Side-chain preferences at a minibinder interface with sarcosine oxidase subunit gamma

A tryptophan set in a loop is the most distinctive residue of the site examined here on sarcosine oxidase subunit gamma from Alphaproteobacteria. The site also takes in a second loop tryptophan, nonpolar strand residues and charged side chains, and a 91-residue minibinder meets it with two helices. All structures and binding effects described here are computed, and none is an experimental finding.

The target sequence is MLELCSPLNSKLQAGRFGAQGETGIALGGRPVRDLWQIAGWGDFEAAAIEVLSDLGLCGLGSYSLASRAKGRTAWRIAPDKILIENAGNLSDYMSANLATLDLSHARTVILLSGTQARDVLSQLIAIDVTETAFPEGRFLQTGIHHVGVLIQCMGQNAFEIYAPVTWAETVWEVICENAKPFGVEIVAD

The starting binder is SKKEEKVAKTISQMHEFMKRMIKEFNDYRDGLIPSINIRLKEAIEEGSLENIKKTIESAIFKIEHFIEYAKNLLKFILKILQAALKLIEDL

A model of the two together, with the target as the first chain:
């Protein structure tokens, strides 16, 4: 039995589904480690640069390319919001222009990979996810079945999908349904 | 005065930001109760005790995480309101 600290416990049972033969899709899940948002007003950009510098991350980044360093990832998700995974507790960075919010309990991660992963994504979202348009290092903010998600491209055929904890099973099910034509392996643990 | 206008603008920005965070939390909340209720009903109809157990474990996890997120958001809102009050008092 999987010991799973996630809302996907009933879904992460190792096995194969869908089309017989070679599997084009692997699915899994992991919790976030720690996930914090820094956000603000006024001269937020200057305050945010100081926080990111202390974390070993360069600059504010772009709205489409994750900043990754020292085991940390930062995503500029709006002009006034940056999401940061694996940076530890950021509560002490609260300042005149910047507030911090612990989102570690708000998101979980669906792992999608395989030679057909981009085909599955292309059926689910309205954004071009070809390798040219969505290469390793890029991220997207979009909807899957009307659920807001962040999708990080981790490699040629590997993606991490950050979904709200309360909607994660819904997102999982929609992905599975669209992945069945390609063969699906659920990778537990 | 210009100082008063700047403080009012900053408080307006804080307010708009808090509204967006509350909306995001409400969207998160909307996934909680119907998802638990529907999924547990489906698991009971299937009749598998193992699947019922896993569904209950998922529901407990979602409720515990909802509670922690709600606490963190309320602390966050409180800190922003206190910061806004301090801006006014420092005029």
């Amino acid at each position: 039995m999987l010991e799973l600290c996630s809302p996907l416990n009933s879904k992460l049972q190792a096995g194969r589904f869908g089309a017989q033969g070679e599997t084009g899709i692997a699915l899994g899940g992991r919790p976030v480690r720690d996930l914090w948002q820094i956000a603000g007003w006024g001269d937020f950009e200057a305050a945010a640069i100081e926080v990111l510098s202390d974390l070993g991350l360069c600059g504010l980044g772009s709205y489409s390319l994750a900043s990754r360093a020292k085991g940390r990832t930062a995503w500029r998700i709006a002009p006034d919001k940056i999401l940061i995974e694996n940076a530890g507790n950021l509560s002490d960075y609260m300042s005149a222009n910047l507030a911090t919010l612990d989102l570690s309990h708000a998101r979980t991660v669906i792992l999608l990979s395989g030679t057909q992963a981009r085909d599955v994504l292309s059926q689910l979202i309205a954004i071009d996810v070809t390798e040219t348009a969505f290469p390793e290092g890029r991220f997207l903010q979009t909807g899957i079945h009307h659920v807001g998600v962040l999708i990080q491209c981790m490699g040629q055929n590997a993606f991490e999908i950050y979904a709200p904890v309360t909607w994660a099973e819904t997102v999982w099910e929609v992905i599975c349904e669209n992945a069945k034509p390609f063969g699906v392996e659920i990778v537990a643990d | 005065s210009k100082k008063e206008e700047k403080v009012a603008k900053t408080i307006s920005q804080m307010h708009e930001f808090m509204k967006r965070m509350i909306k995001e939390f409400n969207d998160y909340r909307d996934g909680l109760i119907p998802s638990i209720n529907i999924r547990l009903k489906e698991a009971i109809e299937e009749g598998s005790l193992e699947n019922i157990k896993k569904t209950i474990e998922s529901a407990i996890f979602k409720i515990e995480h909802f509670i922690e997120y709600a606490k963190n958001l309320l602390k966050f809102i409180l800190k922003i309101l206190q910061a806004a009050l301090k801006l006014i008092e420092d005029l």

In the starting model, binder helix 1 runs from that first tryptophan, W41, past the target's D80 and K81 to its T166 and W167. Helix 2 covers the target's N-terminal loop and the stretch from M94 to A106. Every mutation is in the binder, and each mutant is compared with the reference, the best design up to that point.

Modeling suggests that, upon mutation of K to R at position 62, the binder loses affinity. The lysine lies against target P7 and E169 and forms a salt bridge with the latter, whereas arginine only grazes target V165, T166 and E169. Since the charge is conserved, the site probably depends on how that charge is placed. The starting design remains the reference.

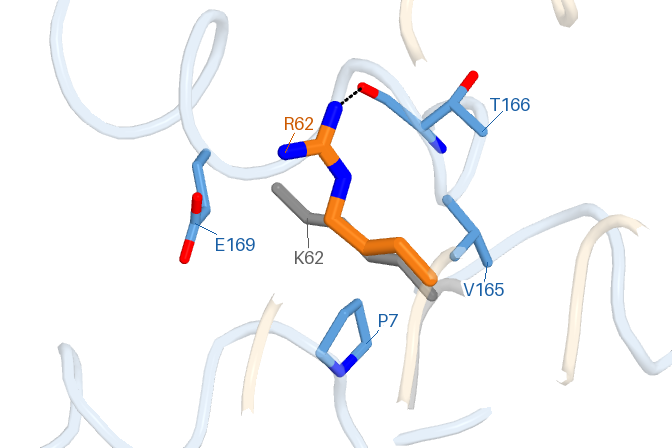
K to R at position 62, with the old side chain in gray, the new one in orange and target P7, V165, T166 and E169 in blue. Only one of the repeated predictions is pictured each time, with dashes for its possible hydrogen bonds; the text follows the consensus of the predictions, so the two can differ.

The interaction between the target and the mutant with G to F at position 31 is predicted to suffer. Glycine merely brushes target T166 and W167, and phenylalanine packs against both. However, hydrogen bonds from binder D27 to target W167 and from binder Y28 to target H105 disappear, and binder L32 leaves target T166. The ring may crowd its neighbors off the surface, and glycine is kept.

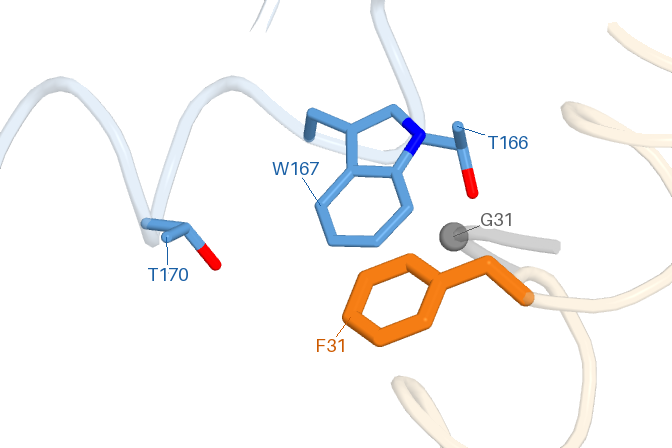
G to F at position 31, beside target T166, W167 and T170.

Changing R to H at position 20 leaves the binder about as potent in predicted binding. Arginine forms a salt bridge with target D80 but sits near the like charge of target K81, while histidine simply rests against K81. Losing an attraction and a repulsion together may even out, and the reference stands.

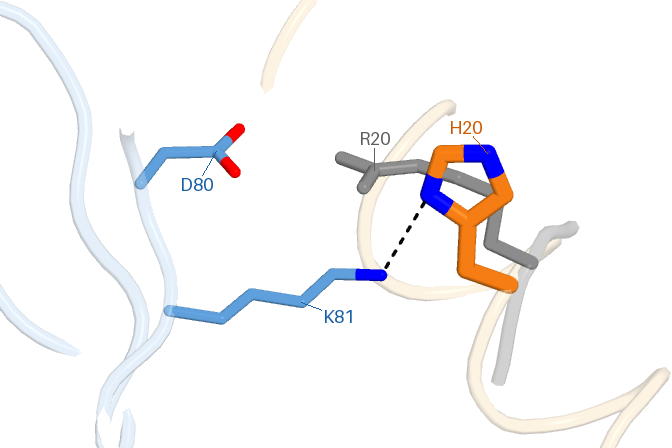
R to H at position 20, with target D80 and K81.

As for N to S at position 72, modeled binding is essentially unaffected. Serine still touches target D102 but lacks the hydrogen bond that asparagine makes to its backbone. That bond appears to contribute little, and the mutation is not carried forward.

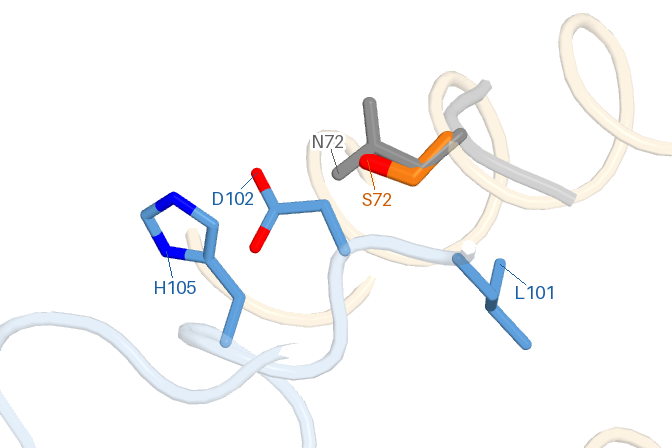
N to S at position 72, near target L101, D102 and H105.

Adding M to E at position 21 together with A to I at position 83 should make binding tighter. Methionine only packs against target Q37, whereas glutamate hydrogen bonds to it and forms a salt bridge with target K81, a plausibly better match for these polar strand residues. Isoleucine lightly touches target S95 and A96, where alanine has no consistent contact. Neither mutation is tested alone, so the credit belongs to the pair, and this mutant becomes the reference.

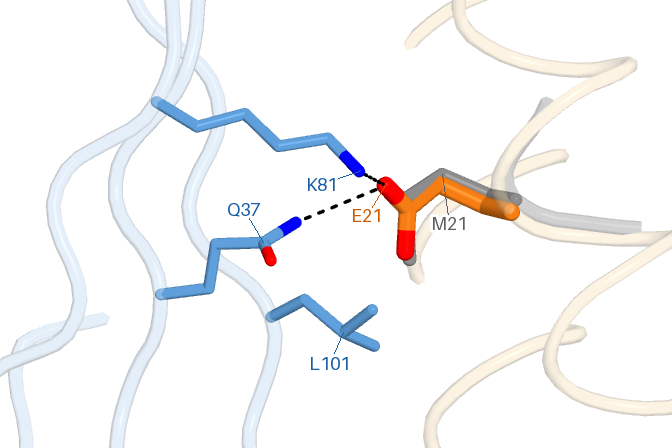
M to E at position 21, with target Q37, K81 and L101.

Modeling suggests that, with P to E at position 34, the binder retains its affinity. Proline has no stable partner, while glutamate and the adjacent binder S35 both lie against target W167. Nearby hydrogen bonds rearrange, and binder E24 loses its salt bridge with target R107. The gains and losses may offset one another, and the reference is unchanged.

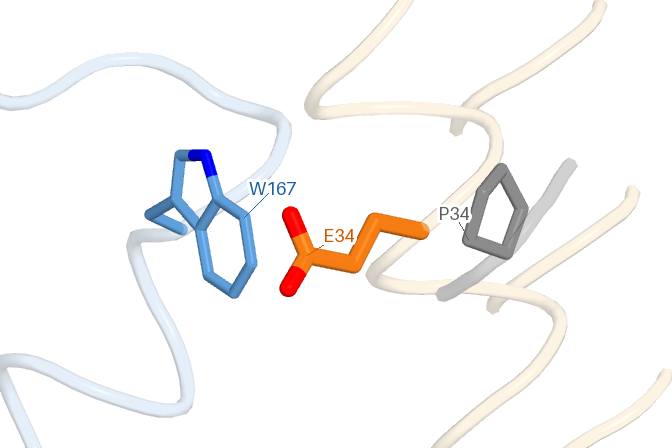
P to E at position 34 beside target W167, with the old binder laid onto the new pose.

The interaction of the target with the mutant carrying F to K at position 17 and E to D at position 57 is predicted to be unaffected. Phenylalanine contacts target A39 and K81, whereas lysine runs along target A39, G40 and W41 and pairs with D80. At position 57, the shorter aspartate gives up packing on target L4 and a hydrogen bond to target N9. One effect could mask the other, and neither mutation is retained.

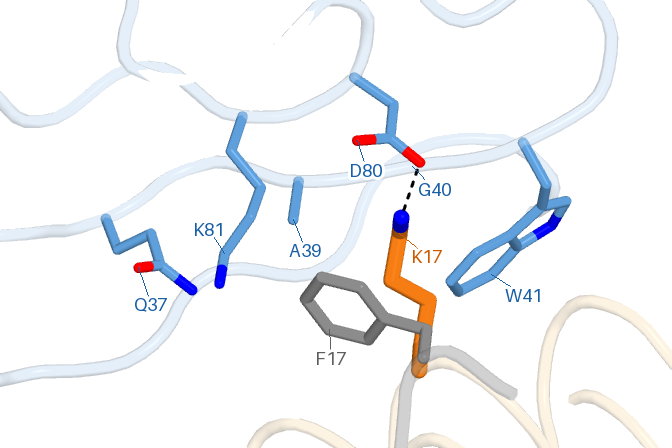
F to K at position 17, among target Q37, A39, G40, W41, D80 and K81.

Changing R to K at position 39 is expected to render the binder neither more nor less potent. Arginine forms salt bridges with target E169 and E173. Lysine keeps the bridge to E173 and still packs against E169, so pairing with both glutamates seems unnecessary. The reference keeps arginine.

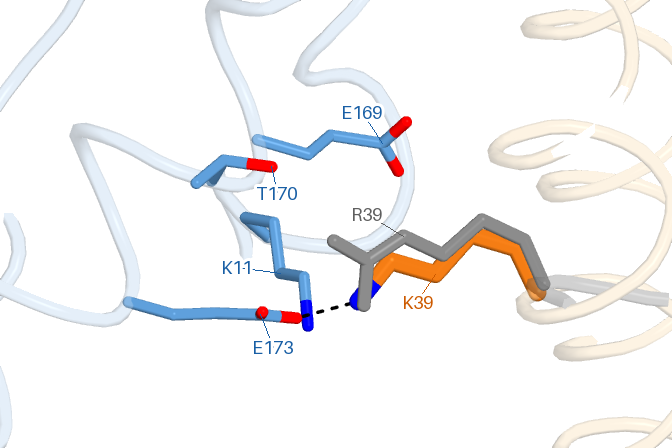
R to K at position 39, with target K11, E169, T170 and E173.

In the case of Y to S at position 28, computed binding stays about the same. Tyrosine covers target A106, P164, V165 and T166 and hydrogen bonds to the backbone of target H105, while serine preserves only the main-chain bond to T166. Binder Q13 and F17 gain contacts with target W41, but the contacts do not clearly explain why so much packing is dispensable. Tyrosine stays.

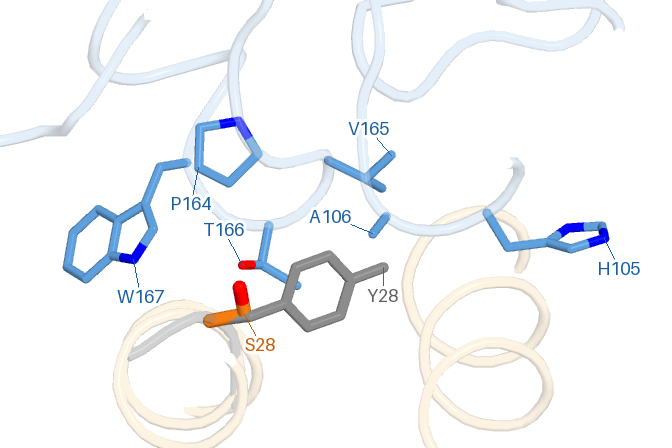
Y to S at position 28, facing target H105, A106 and P164 through W167.

Introducing E to M at position 57 should make binding no different. Methionine only skims target N9, giving up the glutamate's hydrogen bond there and its contact with target L4. A new bond from binder S58 to the backbone of N9 may compensate, and the reference holds.

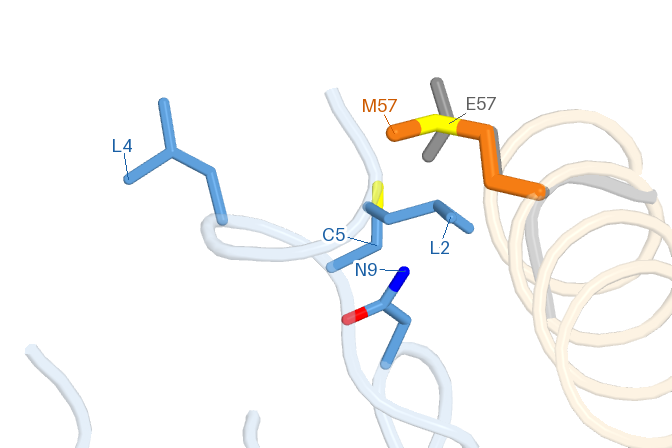
E to M at position 57, near target L2, L4, C5 and N9.

Modeling suggests that, upon mutation of G to V at position 31 and Y to M at position 69, the binder loses a great deal of affinity. In the reference, the glycine lies close to target T166 and W167, and the tyrosine rests on target L103 and A106. The mutant cannot be placed reliably on the target, so its contacts are unknown. Crowding at position 31 would agree with the phenylalanine result, but loss of the tyrosine could matter as much or more. Both mutations are set aside.

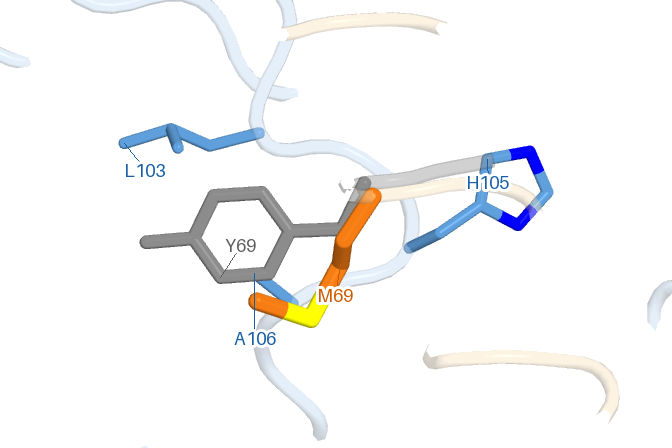
Y to M at position 69, with target L103, H105 and A106.

The predicted interaction between the target and the mutant with F to S at position 61 is little changed. The ring spreads over target C5, S6, P7 and V165, whereas serine hydrogen bonds to the backbone of C5. This loop seems to accept either a nonpolar cover or a polar partner, although contacts also shift elsewhere. The reference keeps phenylalanine.

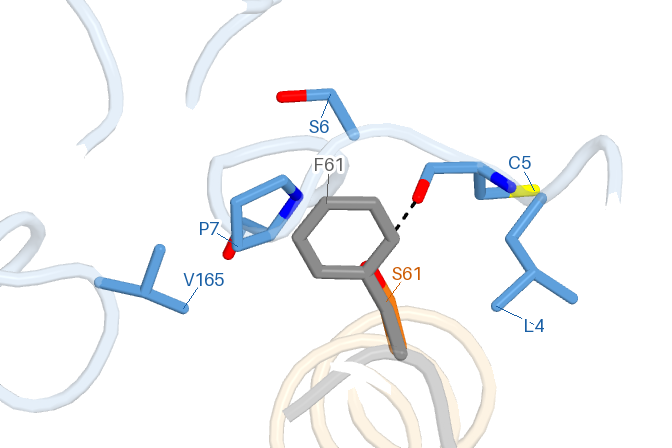
F to S at position 61, beside target L4 through P7 and V165.

Changing F to M at position 76 is predicted to render the binder more potent at binding the target. Methionine keeps the ring's contacts with target A99, T100 and L101 and also reaches target M94. Binder I83 now meets M94 too, and binder F17 shifts from target K81 to W41 and A99, while binder I80 leaves W41 and binder E24 parts from target R107. A flexible, unbranched side chain probably fits this largely nonpolar patch better than a rigid ring. This mutant becomes the reference.

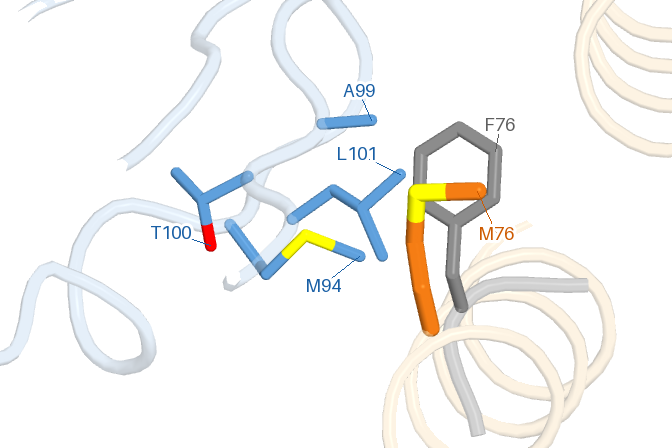
F to M at position 76, with target M94, A99, T100 and L101.

As for H to S at position 65, modeled binding is much the same. Histidine touches target H105 and V165, and serine reaches only H105. Binder K62 takes up contact with V165, which may cover the loss. The mutation is not kept.

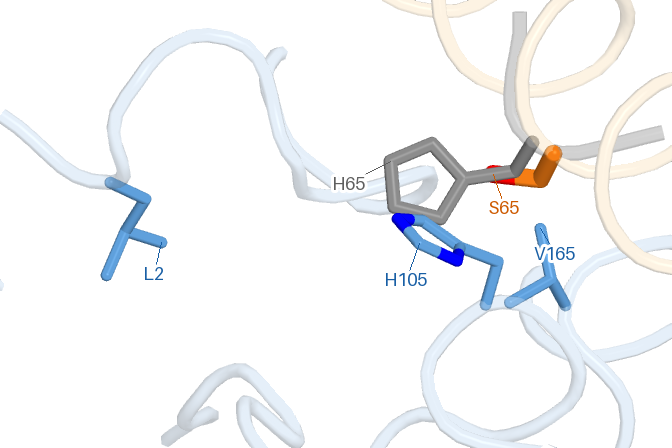
H to S at position 65, near target L2, H105 and V165.

Adding E to K at position 68 should make no appreciable difference to binding. Both side chains lie against target H105, and neither forms a salt bridge with the target, which suggests that the sign of the charge matters little here. The reference is unchanged.

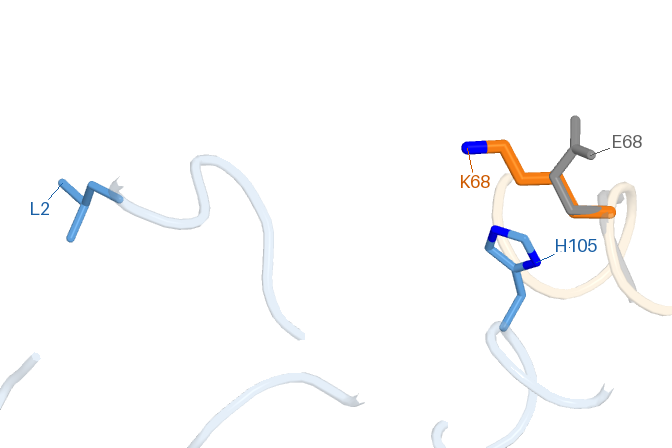
E to K at position 68, with target L2 and H105.

Modeling suggests that, when P to E at position 34 is made in the present reference, the binder gains affinity. As before, glutamate reaches target W167 where proline has no steady contact, binder S35 joins it, and binder D27 loses its backbone bond to that tryptophan. Binder Y28 again moves its hydrogen bond from the backbone of target H105 to that of A106, and now also gains one to target T166. The two backgrounds differ only at position 76, and with methionine there the bridge from binder E24 to target R107 is already absent, so the mutation may have less to lose. This mutant becomes the reference.

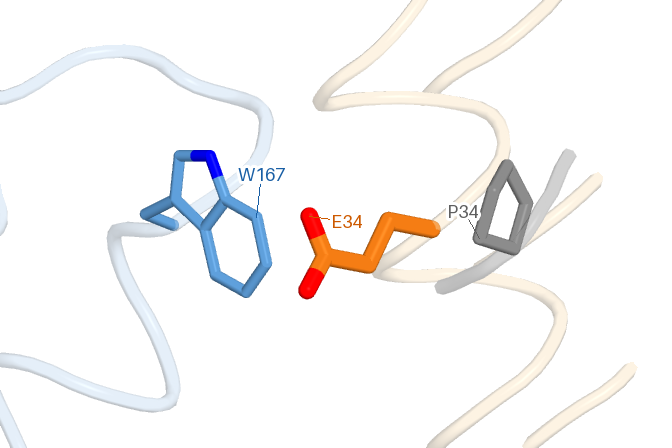
P to E at position 34 and target W167, with the old binder superimposed on the new pose.

The interaction between the target and the mutant with R to Q at position 39 and N to A at position 72 is predicted to be unaffected. Glutamine trades the arginine's hydrogen bond to target T170 and salt bridge with target E173 for a hydrogen bond to target E169. Alanine, like serine earlier, touches target D102 without bonding to its backbone. Both positions appear tolerant, and neither mutation is adopted.

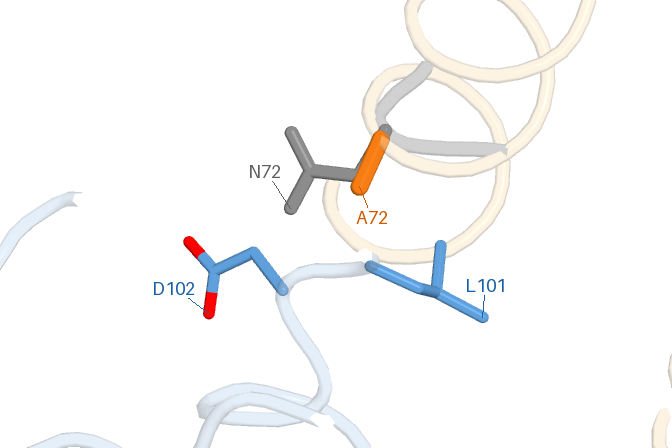
N to A at position 72, beside target L101 and D102.

The best design overall therefore carries M to E at position 21, P to E at position 34, F to M at position 76 and A to I at position 83. It is predicted to bind far better than the starting design, and its interface is modeled with confidence.

Its sequence is SKKEEKVAKTISQMHEFMKREIKEFNDYRDGLIESINIRLKEAIEEGSLENIKKTIESAIFKIEHFIEYAKNLLKMILKILQIALKLIEDL

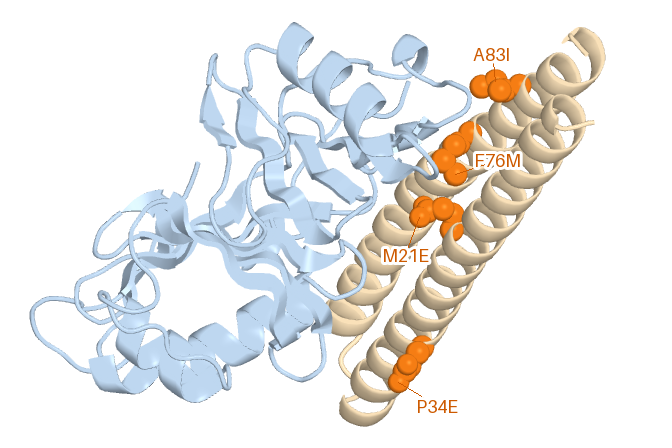
The whole final complex, with the target in pale blue, the binder in pale orange and the side chains that differ from the start as orange spheres.

Taken together, the predictions favor a binder that lays nonpolar side chains from helix 2 over target M94, A99 and L101, with methionine in preference to phenylalanine at position 76, flanked by binder L73, I80 and I83. On helix 1, binder Q13, M14 and F17 cover target W41, and complementary charges follow: binder R20 meets target D80, and binder E21 and E24 meet target K81. The glutamate at position 21 and the isoleucine at position 83 are supported only as a pair. Glutamate at position 34 is favored against target W167, though its benefit appears only alongside methionine at position 76.

The predictions also favor keeping lysine at position 62, opposite target E169, and glycine at position 31, beside target T166 and W167. Arginine at the former and phenylalanine at the latter are best avoided, and above all valine at position 31 combined with methionine at position 69, which makes tyrosine the cautious choice at 69. Binder positions 20, 28, 39, 57, 61, 65, 68 and 72 accept the substitutions tried with little predicted effect, as does position 17 within a double mutant, so they offer the most room for variation even though all of them touch the target.